# Fitting a nanobody to a bacterial MmcQ/YjbR protein

How does a binder cover a surface where oily side chains, hydrogen-bonding groups and charges lie close together? The site on this bacterial MmcQ/YjbR family DNA-binding protein consists of helices bearing leucine, isoleucine and methionine among polar residues, with a basic loop alongside. The binder is a nanobody (VHH). All structures and binding effects here are inferred by computation, and none has been observed experimentally.

Target sequence: MADTSQRERITQYIQDTYGTQAEYLWADSPGNAIFRHSASKKWYAALMCVLPEKLGLTGEEALDVMDIKCSTIMIGSLLSTKGFLPAYHMNKNHWISIVLDNSVSDDQIIPLLELSYDCVAPKRRKKSSQPVKA

Starting nanobody: QVQLQESGGGLEQPGGSLRLSCATSGVTSNFQLLGWYRQAPGKQRELVATFVLVDIPQYADFVEGRFTISRDNAKNTVYLQMNGLRPEDTAVYYCHALRFYRSSRRFEEYWGQGTQVTVSS

The predicted pose of the binder on its target:
């Protein structure tokens, strides 16, 4: 089996788990994709290919980067850890960037991605919630 | 109403060890973050170690393998085992938890009162 990139694995996870497809909203940036929650229509992830200098890093080769929605408090806890950066392009108070070079494992990324998805899900209405039918 | 209570701080010599404990009034698996920060005099509070989403430990770079975060779910307690202590580890150590409430889509942050760790020079 050929090795797949971390970007490809995470993209496949998103499609398999949430059933959402990448949306390519910028003609001049055709590799940049976003994923939105189907019910709320809010974005929960973006995948981009970014030159290291735009991330404050050294190097010549573009990096795969995923932005996810993240609380300001969790951002503060994560930024001290390798592979997490202040959000590229997105609001740095509510988003964080993850470099998809395997420095952050899939097992670490997936729960953070799932929390981002939950953060943009529609609020549960207590009065409208009903027991599941038997 | 999550409450956090630290214990286990004290005075140590360089190279020594301490184990910090944080008892929580909540179920530890409900926290998106559960771990430890520290604050030295005149410095800002900084992350030491935390569990992210229950079972994924994250450590600040300065830990350099010297500290280990762990938990005991039966006691709703998180621990920080601190080995190879250095004078620059001197600080008040705070237990910290973050909980996401799905119905309101709101995060709530909880802090303990802190426990002093002092490493003599």
């Amino acid at each position: 089996m050929a090795d797949t990139s971390q970007r490809e694995r995470i993209t496949q996870y998103i499609q398999d788990t949430y059933g959402t497809q990448a949306e390519y909203l910028w003609a001049d940036s055709p590799g940049n994709a976003i994923f939105r929650h189907s019910a709320s229509k809010k974005w929960y992830a973006a995948l981009m290919c970014v030159l290291p200098e735009k991330l404050g890093l050294t190097g010549e080769e573009a990096l795969d980067v995923m932005d996810i929605k993240c609380s300001t408090i969790m951002i503060g806890s994560l930024l001290s850890t390798k592979g997490f950066l202040p959000a590229y392009h997105m609001n740095k108070n509510h988003w964080i960037s993850i470099v998809l070079d395997n420095s952050v494992s899939d097992d670490q990324i997936i729960p953070l991605l799932e929390l981002s998805y939950d953060c943009v899900a529609p609020k549960r209405r207590k009065k409208s919630s009903q027991p599941v039918k038997a | 109403q999550v409450q956090l209570q630290e214990s286990g701080g004290g005075l140590e010599q360089p190279g020594g060890s301490l184990r910090l404990s944080c008892a929580t009034s909540g179920v530890t698996s409900n926290f998106q973050l559960l771990g430890w920060y520290r604050q030295a005099p005149g410095k800002q509070r900084e992350l030491v170690a935390t569990f992210v989403l229950v079972d994924i430990p994250q450590y600040a770079d300065f830990v350099e393998g010297r500290f280990t975060i762990s938990r005991d779910n039966a006691k709703n307690t998180v621990y920080l085992q601190m080995n190879g202590l250095r004078p620059e580890d001197t600080a008040v150590y705070y237990c910290h938890a973050l909980r996401f409430y799905r119905s309101s889509r709101r995060f709530e942050e909880y802090w303990g009162q802190g426990t002093q760790v002092t490493v003599s020079s």

Residues are numbered sequentially along each chain, without an antibody numbering scheme. Each variant is built on and compared with the incumbent, the best design so far.

At the start, the nanobody's CDR1 reaches target M74 and L115, and its CDR2 meets T81, Q108, P111 and L112. CDR3 stretches from target I73 across L115 and C119 to K123, while framework Y37 and L47 contact target S77.

## Q58T+R102H+R105Y

Q: What happens to predicted binding if we go with Q58T+R102H+R105Y?

A: It gets much weaker. In the incumbent, CDR2 residue Q58 hydrogen-bonds to target T81. In CDR3, R102 skims the target around D118, and R105 lies against K123 and bonds to the A121 backbone. The variant cannot be placed reliably on the target, so its contacts are unknown and no single substitution can be blamed. The starting design stays.

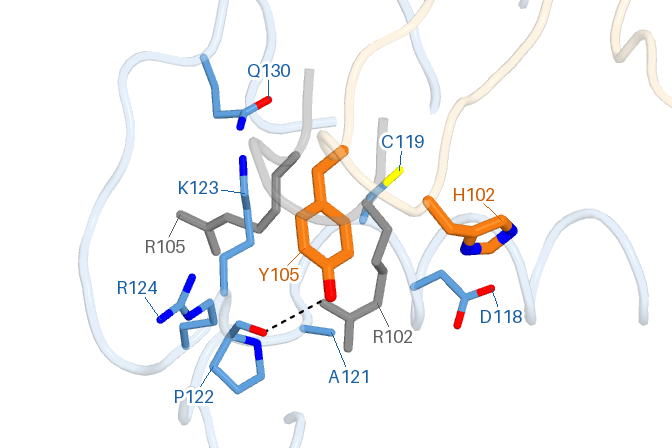
R105Y and R102H near target D118, A121, K123 and R124, with old side chains in gray, new ones in orange and target residues in blue. Each close-up shows one of several predicted models, with close polar atoms joined by dashes; the discussion ignores those that don't recur across predictions.

## V52L

Q: Is the nanobody's predicted binding lower or higher after V52L?

A: Neither; it is essentially the same. V52 in CDR2 only grazes target M74, L78 and L112. The longer leucine settles against L78, but nanobody Q58 stops packing against target T81. The gain and loss may cancel, and valine is retained.

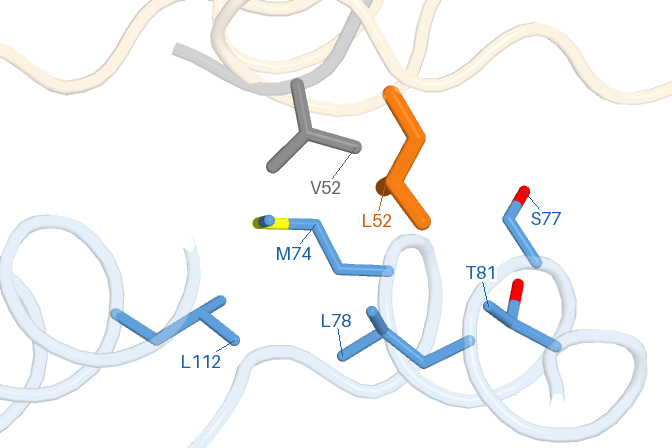
V52L beside target M74, L78, T81 and L112.

## L53E+F100Y

Q: Is L53E+F100Y a gain-of-affinity pair?

A: No, it sharply reduces predicted affinity. L53 in CDR2 rests on target P111 and L112, and F100 in CDR3 on L115, D118 and C119. The variant has no dependable binding geometry. Putting a carboxylate and a hydroxyl into largely nonpolar contacts probably carries a cost in lost hydration, though either substitution could dominate. Both are discarded.

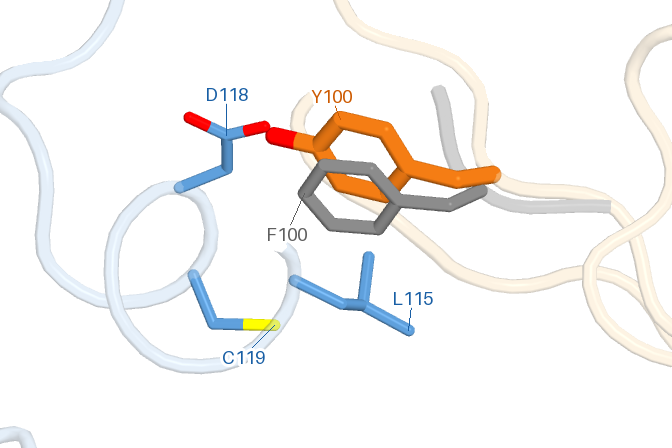
F100Y overlaid on the incumbent's pose, with target L115, D118 and C119.

## V52E+L53E+I56E

Q: Does V52E+L53E+I56E disrupt the nanobody's association with the target?

A: Yes, the modelled association is severely disrupted. These hydrophobic CDR2 residues face the target around L78, Q108, P111 and L112. With glutamates in their place, no credible complex emerges. Clustered negative charges plausibly repel one another and suit the leucine-rich surface poorly. The incumbent stands.

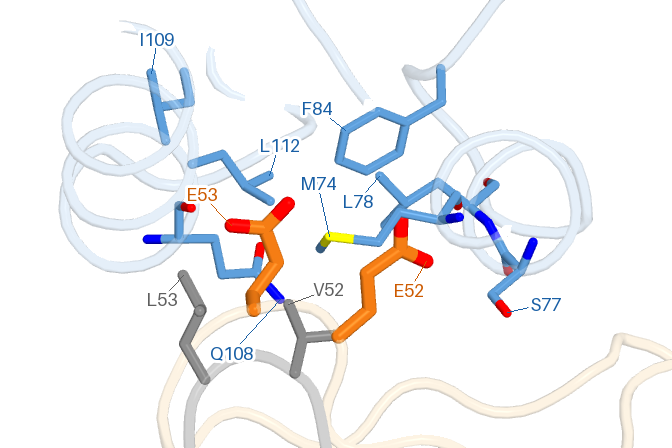
V52E and L53E superimposed on the incumbent's pose, near target M74, L78, Q108 and L112.

## I56R+F100L

Q: What happens to binding if we go with I56R+F100L?

A: It is predicted to become far weaker. Nanobody I56, which lies against target Q108, becomes long and charged, while F100 loses the aromatic ring that covers target L115 and C119. The variant's placement is too uncertain to show new contacts. Leucine may fill the ring's space poorly, but arginine's effect cannot be separated out. Neither is kept.

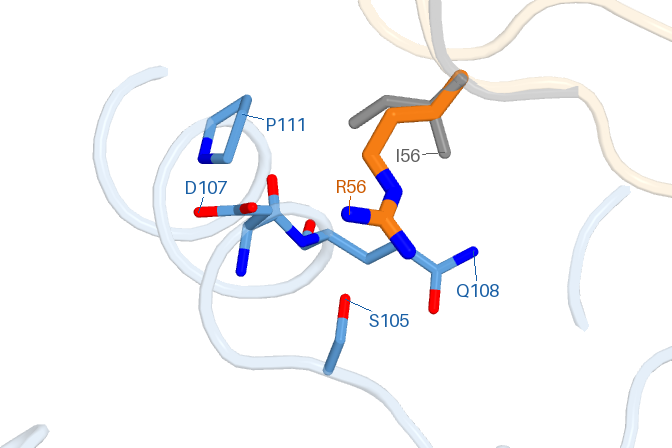
I56R laid onto the incumbent's pose, near target D107, Q108 and P111.

## L33Q+R105G

Q: Is computed binding lower or higher after L33Q+R105G?

A: Higher. In CDR1, L33 packs against target M74, whereas Q33 hydrogen-bonds to S77. In CDR3, G105 gives up the arginine's bond to the target's A121 backbone and hardly reaches K123, but it also removes a positive charge from beside target K42 and K123. The new hydrogen bond, relief of repulsion, or both may account for the gain. This variant becomes the incumbent.

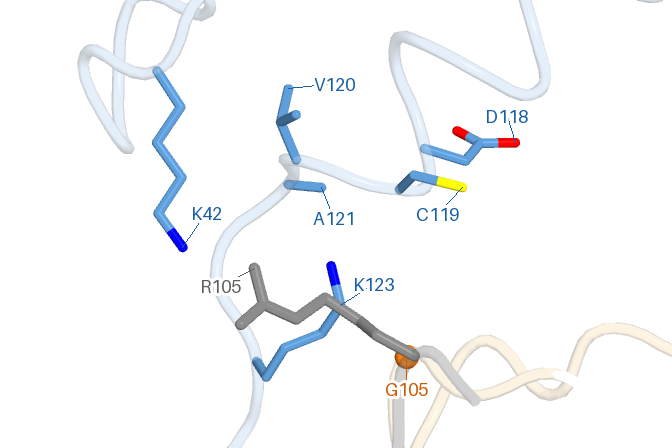
R105G near target K42, A121 and K123.

## I56K

Q: Is I56K a gain-of-affinity substitution?

A: Yes, predicted affinity improves. Nanobody I56 packs against target Q108, while lysine only brushes it, so the contacts do not explain the gain. K56 is carried forward. Since this position accepts a positive charge here, F100L looks the likelier problem in I56R+F100L, although arginine and lysine need not behave alike.

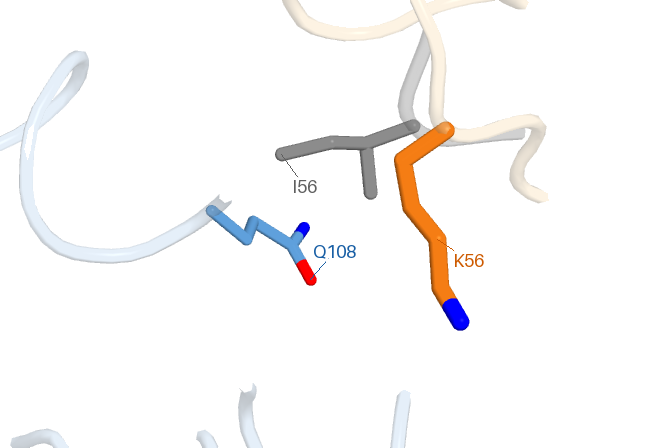
I56K next to target Q108.

## D55V+S103R+R106E

Q: Does D55V+S103R+R106E disrupt association with the target?

A: No, association is predicted to strengthen. D55 in CDR2 has no lasting contact, whereas V55 packs against target L78 and F84. In CDR3, S103 just reaches the target's basic loop, while R103 lies against R124 and makes a backbone-to-backbone hydrogen bond with it. Nanobody position 106 has no steady partner before or after. Added nonpolar contact and backbone pairing are both plausible contributors, and all three substitutions enter the incumbent.

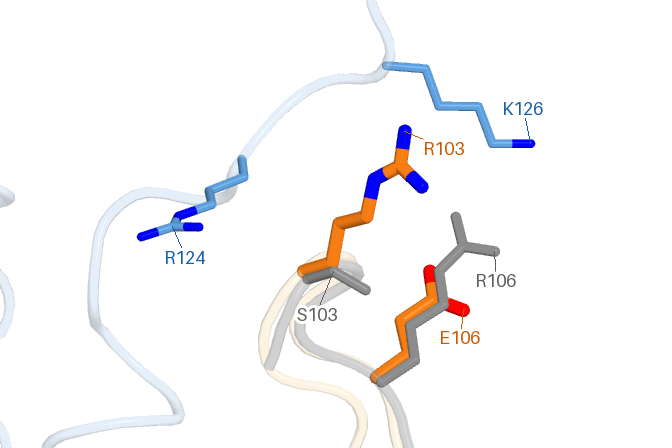
S103R and R106E, shown with target R124 and K126.

## L53V

Q: What happens to predicted binding if we go with L53V?

A: It gets weaker. Like the leucine, nanobody V53 contacts target M74, P111 and L112, but nearby V55 loses its packing against target F84. The shorter, beta-branched side chain probably fills the space less well and may shift CDR2. Leucine stays.

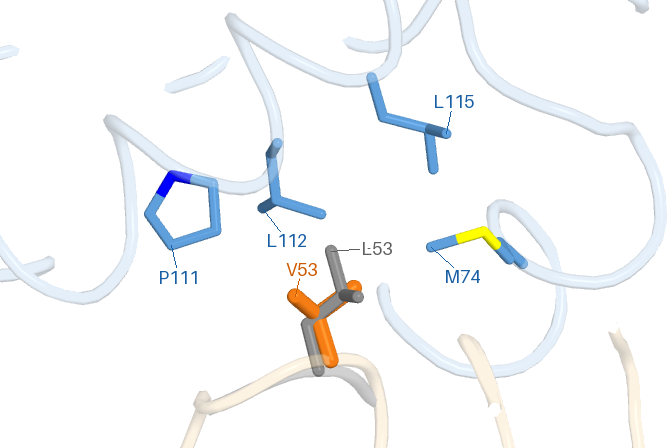
L53V among target M74, P111, L112 and L115.

## K56I+Q58V+S104T

Q: Is modelled binding lower or higher after K56I+Q58V+S104T?

A: Higher. Where K56 merely brushes target Q108, the restored I56 packs against L78, Q108 and L112. V58 exchanges the glutamine's hydrogen bond to target T81 for packing against S77. Position 104 in CDR3 stays in faint contact with target K123. Elsewhere, nanobody V55 gains a backbone hydrogen bond to target Q108 and leaves F84, while nanobody Q32 loses contact with M74.

Lysine is favored at 56 in the earlier background, so isoleucine's value may depend on its neighbors, or the other substitutions may supply the gain. All three are carried forward.

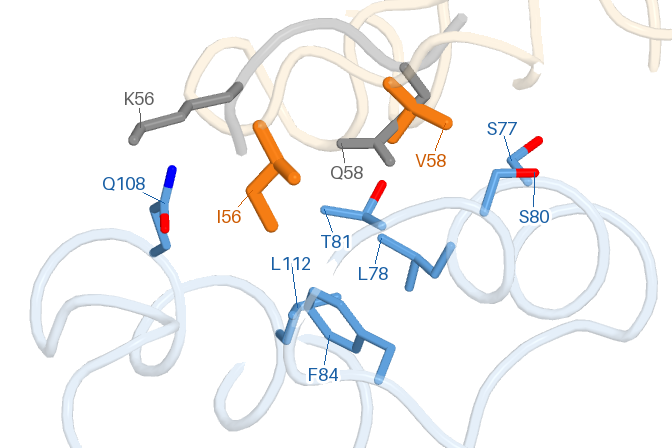
Q58V and K56I near target S77, L78, T81, Q108 and L112.

## V55L+Y59N

Q: Is V55L+Y59N a gain-of-affinity pair?

A: No, predicted affinity is about unchanged. Nanobody L55 keeps the backbone hydrogen bond to target Q108, while its packing moves from Q108 to D107. CDR2 position 59 only skims target S80 as either tyrosine or asparagine. Exchanging one contact for a similar one seems to add little, and the incumbent remains.

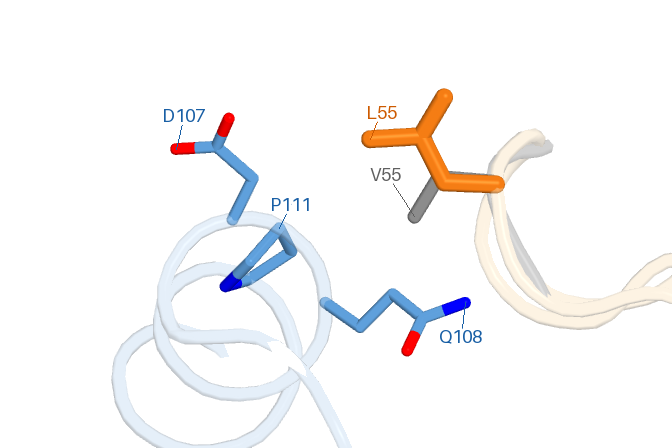
V55L beside target D107, Q108 and P111.

## T28I+Q33N+V58T

Q: Does T28I+Q33N+V58T disrupt association with the target?

A: Yes, the computed association weakens. CDR1 position 28 makes no steady contact either way, and N33 preserves the hydrogen bond to target S77. Like valine, T58 packs against S77, and it adds a bond to that residue's backbone and contact with L78. Nanobody Q32, I56 and R102 also gain packing against target M74, F84 and D118, respectively. These contacts do not account for the decline, a reminder that more contacts need not mean a better design. The variant is dropped.

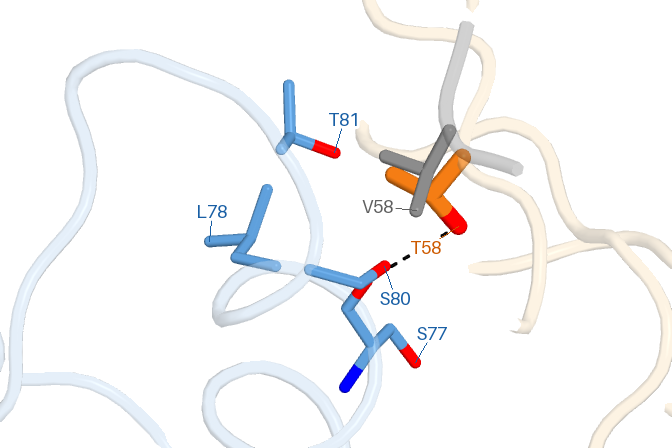
V58T near target S77, L78, S80 and T81.

## E108I

Q: What happens to predicted binding if we go with E108I?

A: Nothing really; it is roughly unchanged. Nanobody position 108, in CDR3, has no steady target contact as glutamate or isoleucine, which probably explains the indifference. Nanobody Q32 regains packing against target M74 without evident benefit. Glutamate is kept.

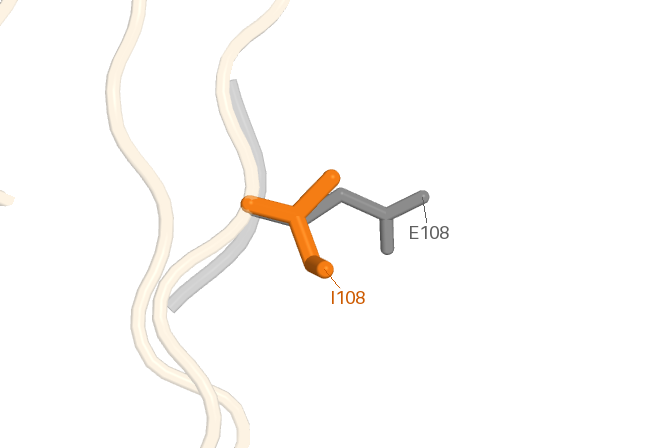
E108I, with no target residue close enough to be drawn.

## F100N

Q: Is predicted binding lower or higher after F100N?

A: Much lower. Nanobody F100 covers target L115, D118 and C119, whereas the small, polar asparagine holds no steady contact. The effects spread: nanobody L53 and L98 lose target M74, R102 loses its salt bridge to target D118, and R103 approaches the like charge of target R125. New packing against M74 by nanobody Q32 and V52 does not compensate. This lone substitution suggests that the ring anchors the surrounding interface, and F100 stays.

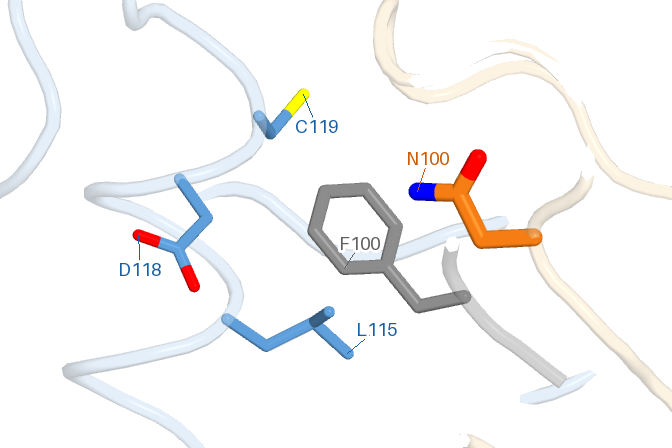
F100N facing target L115, D118 and C119.

## H96M+R103K+G105W

Q: Is H96M+R103K+G105W a gain-of-affinity combination?

A: No, it greatly reduces predicted affinity. All three positions are in CDR3. M96, like histidine, only grazes target I73. K103 loses the backbone pairing with target R124 and just brushes K123. Unlike the nearly detached glycine, W105 bonds to the target's A121 backbone and packs against A121, P122 and K123. Its bulk may push CDR3 away from R124, but the substitutions are not tested separately. The incumbent holds.

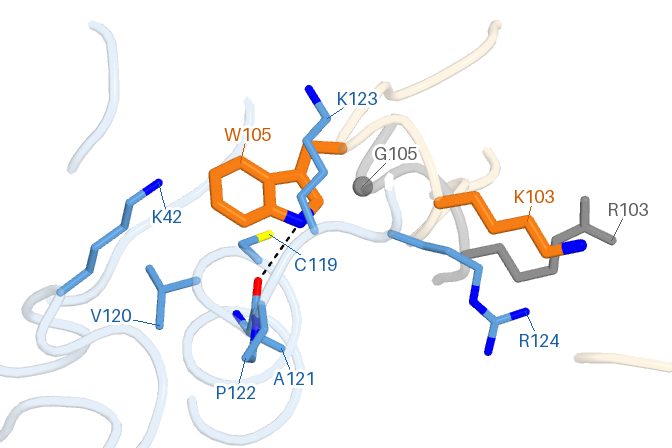
G105W and R103K near target A121, P122, K123 and R124.

## The overall best design

The best design is the one produced by K56I+Q58V+S104T. Relative to the start, it carries L33Q+D55V+Q58V+S103R+S104T+R105G+R106E, with isoleucine back at 56. It is predicted to bind far better than the starting nanobody, and its interface is modelled with confidence.

Final nanobody: QVQLQESGGGLEQPGGSLRLSCATSGVTSNFQQLGWYRQAPGKQRELVATFVLVVIPVYADFVEGRFTISRDNAKNTVYLQMNGLRPEDTAVYYCHALRFYRRTGEFEEYWGQGTQVTVSS

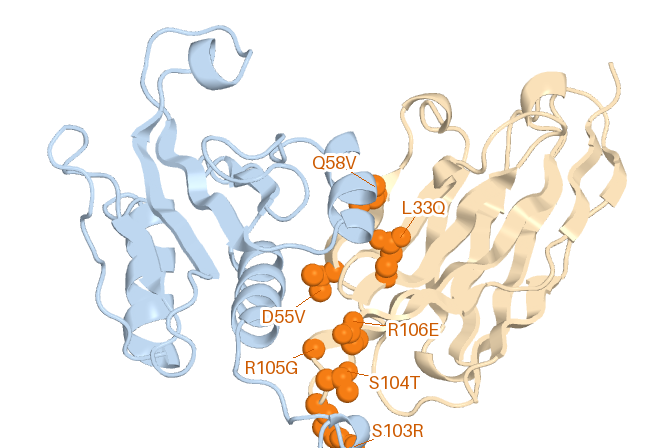
The final complex, with the target in pale blue, the nanobody in pale orange and side chains that differ from the start as orange spheres.

## What this target wants from a binder

The predictions favor a hydrophobic center. Nanobody F100 over target L115 and C119 and L53 against M74, P111 and L112 have the clearest support, since replacing either alone lowers predicted binding. L98 and F107 extend this cover, though neither is varied. In CDR2, the best design sets aliphatic residues at 52, 55, 56 and 58 against target S77, L78, Q108 and L112, with lysine also acceptable at 56 in an earlier background.

Around that center, the favored design has specific polar pairings: nanobody Q33 with target S77, R102 with D118, and the backbone of R103 with that of R124. Glycine at 105 keeps bulk and positive charge away from target K123, although its benefit is seen only together with L33Q.

The predictions disfavor shortening L53, replacing F100 with a small polar residue, and clustering acidic residues in CDR2. Variants with tyrosine or leucine at 100, or an aromatic residue at 105, also fare badly, though always alongside other substitutions.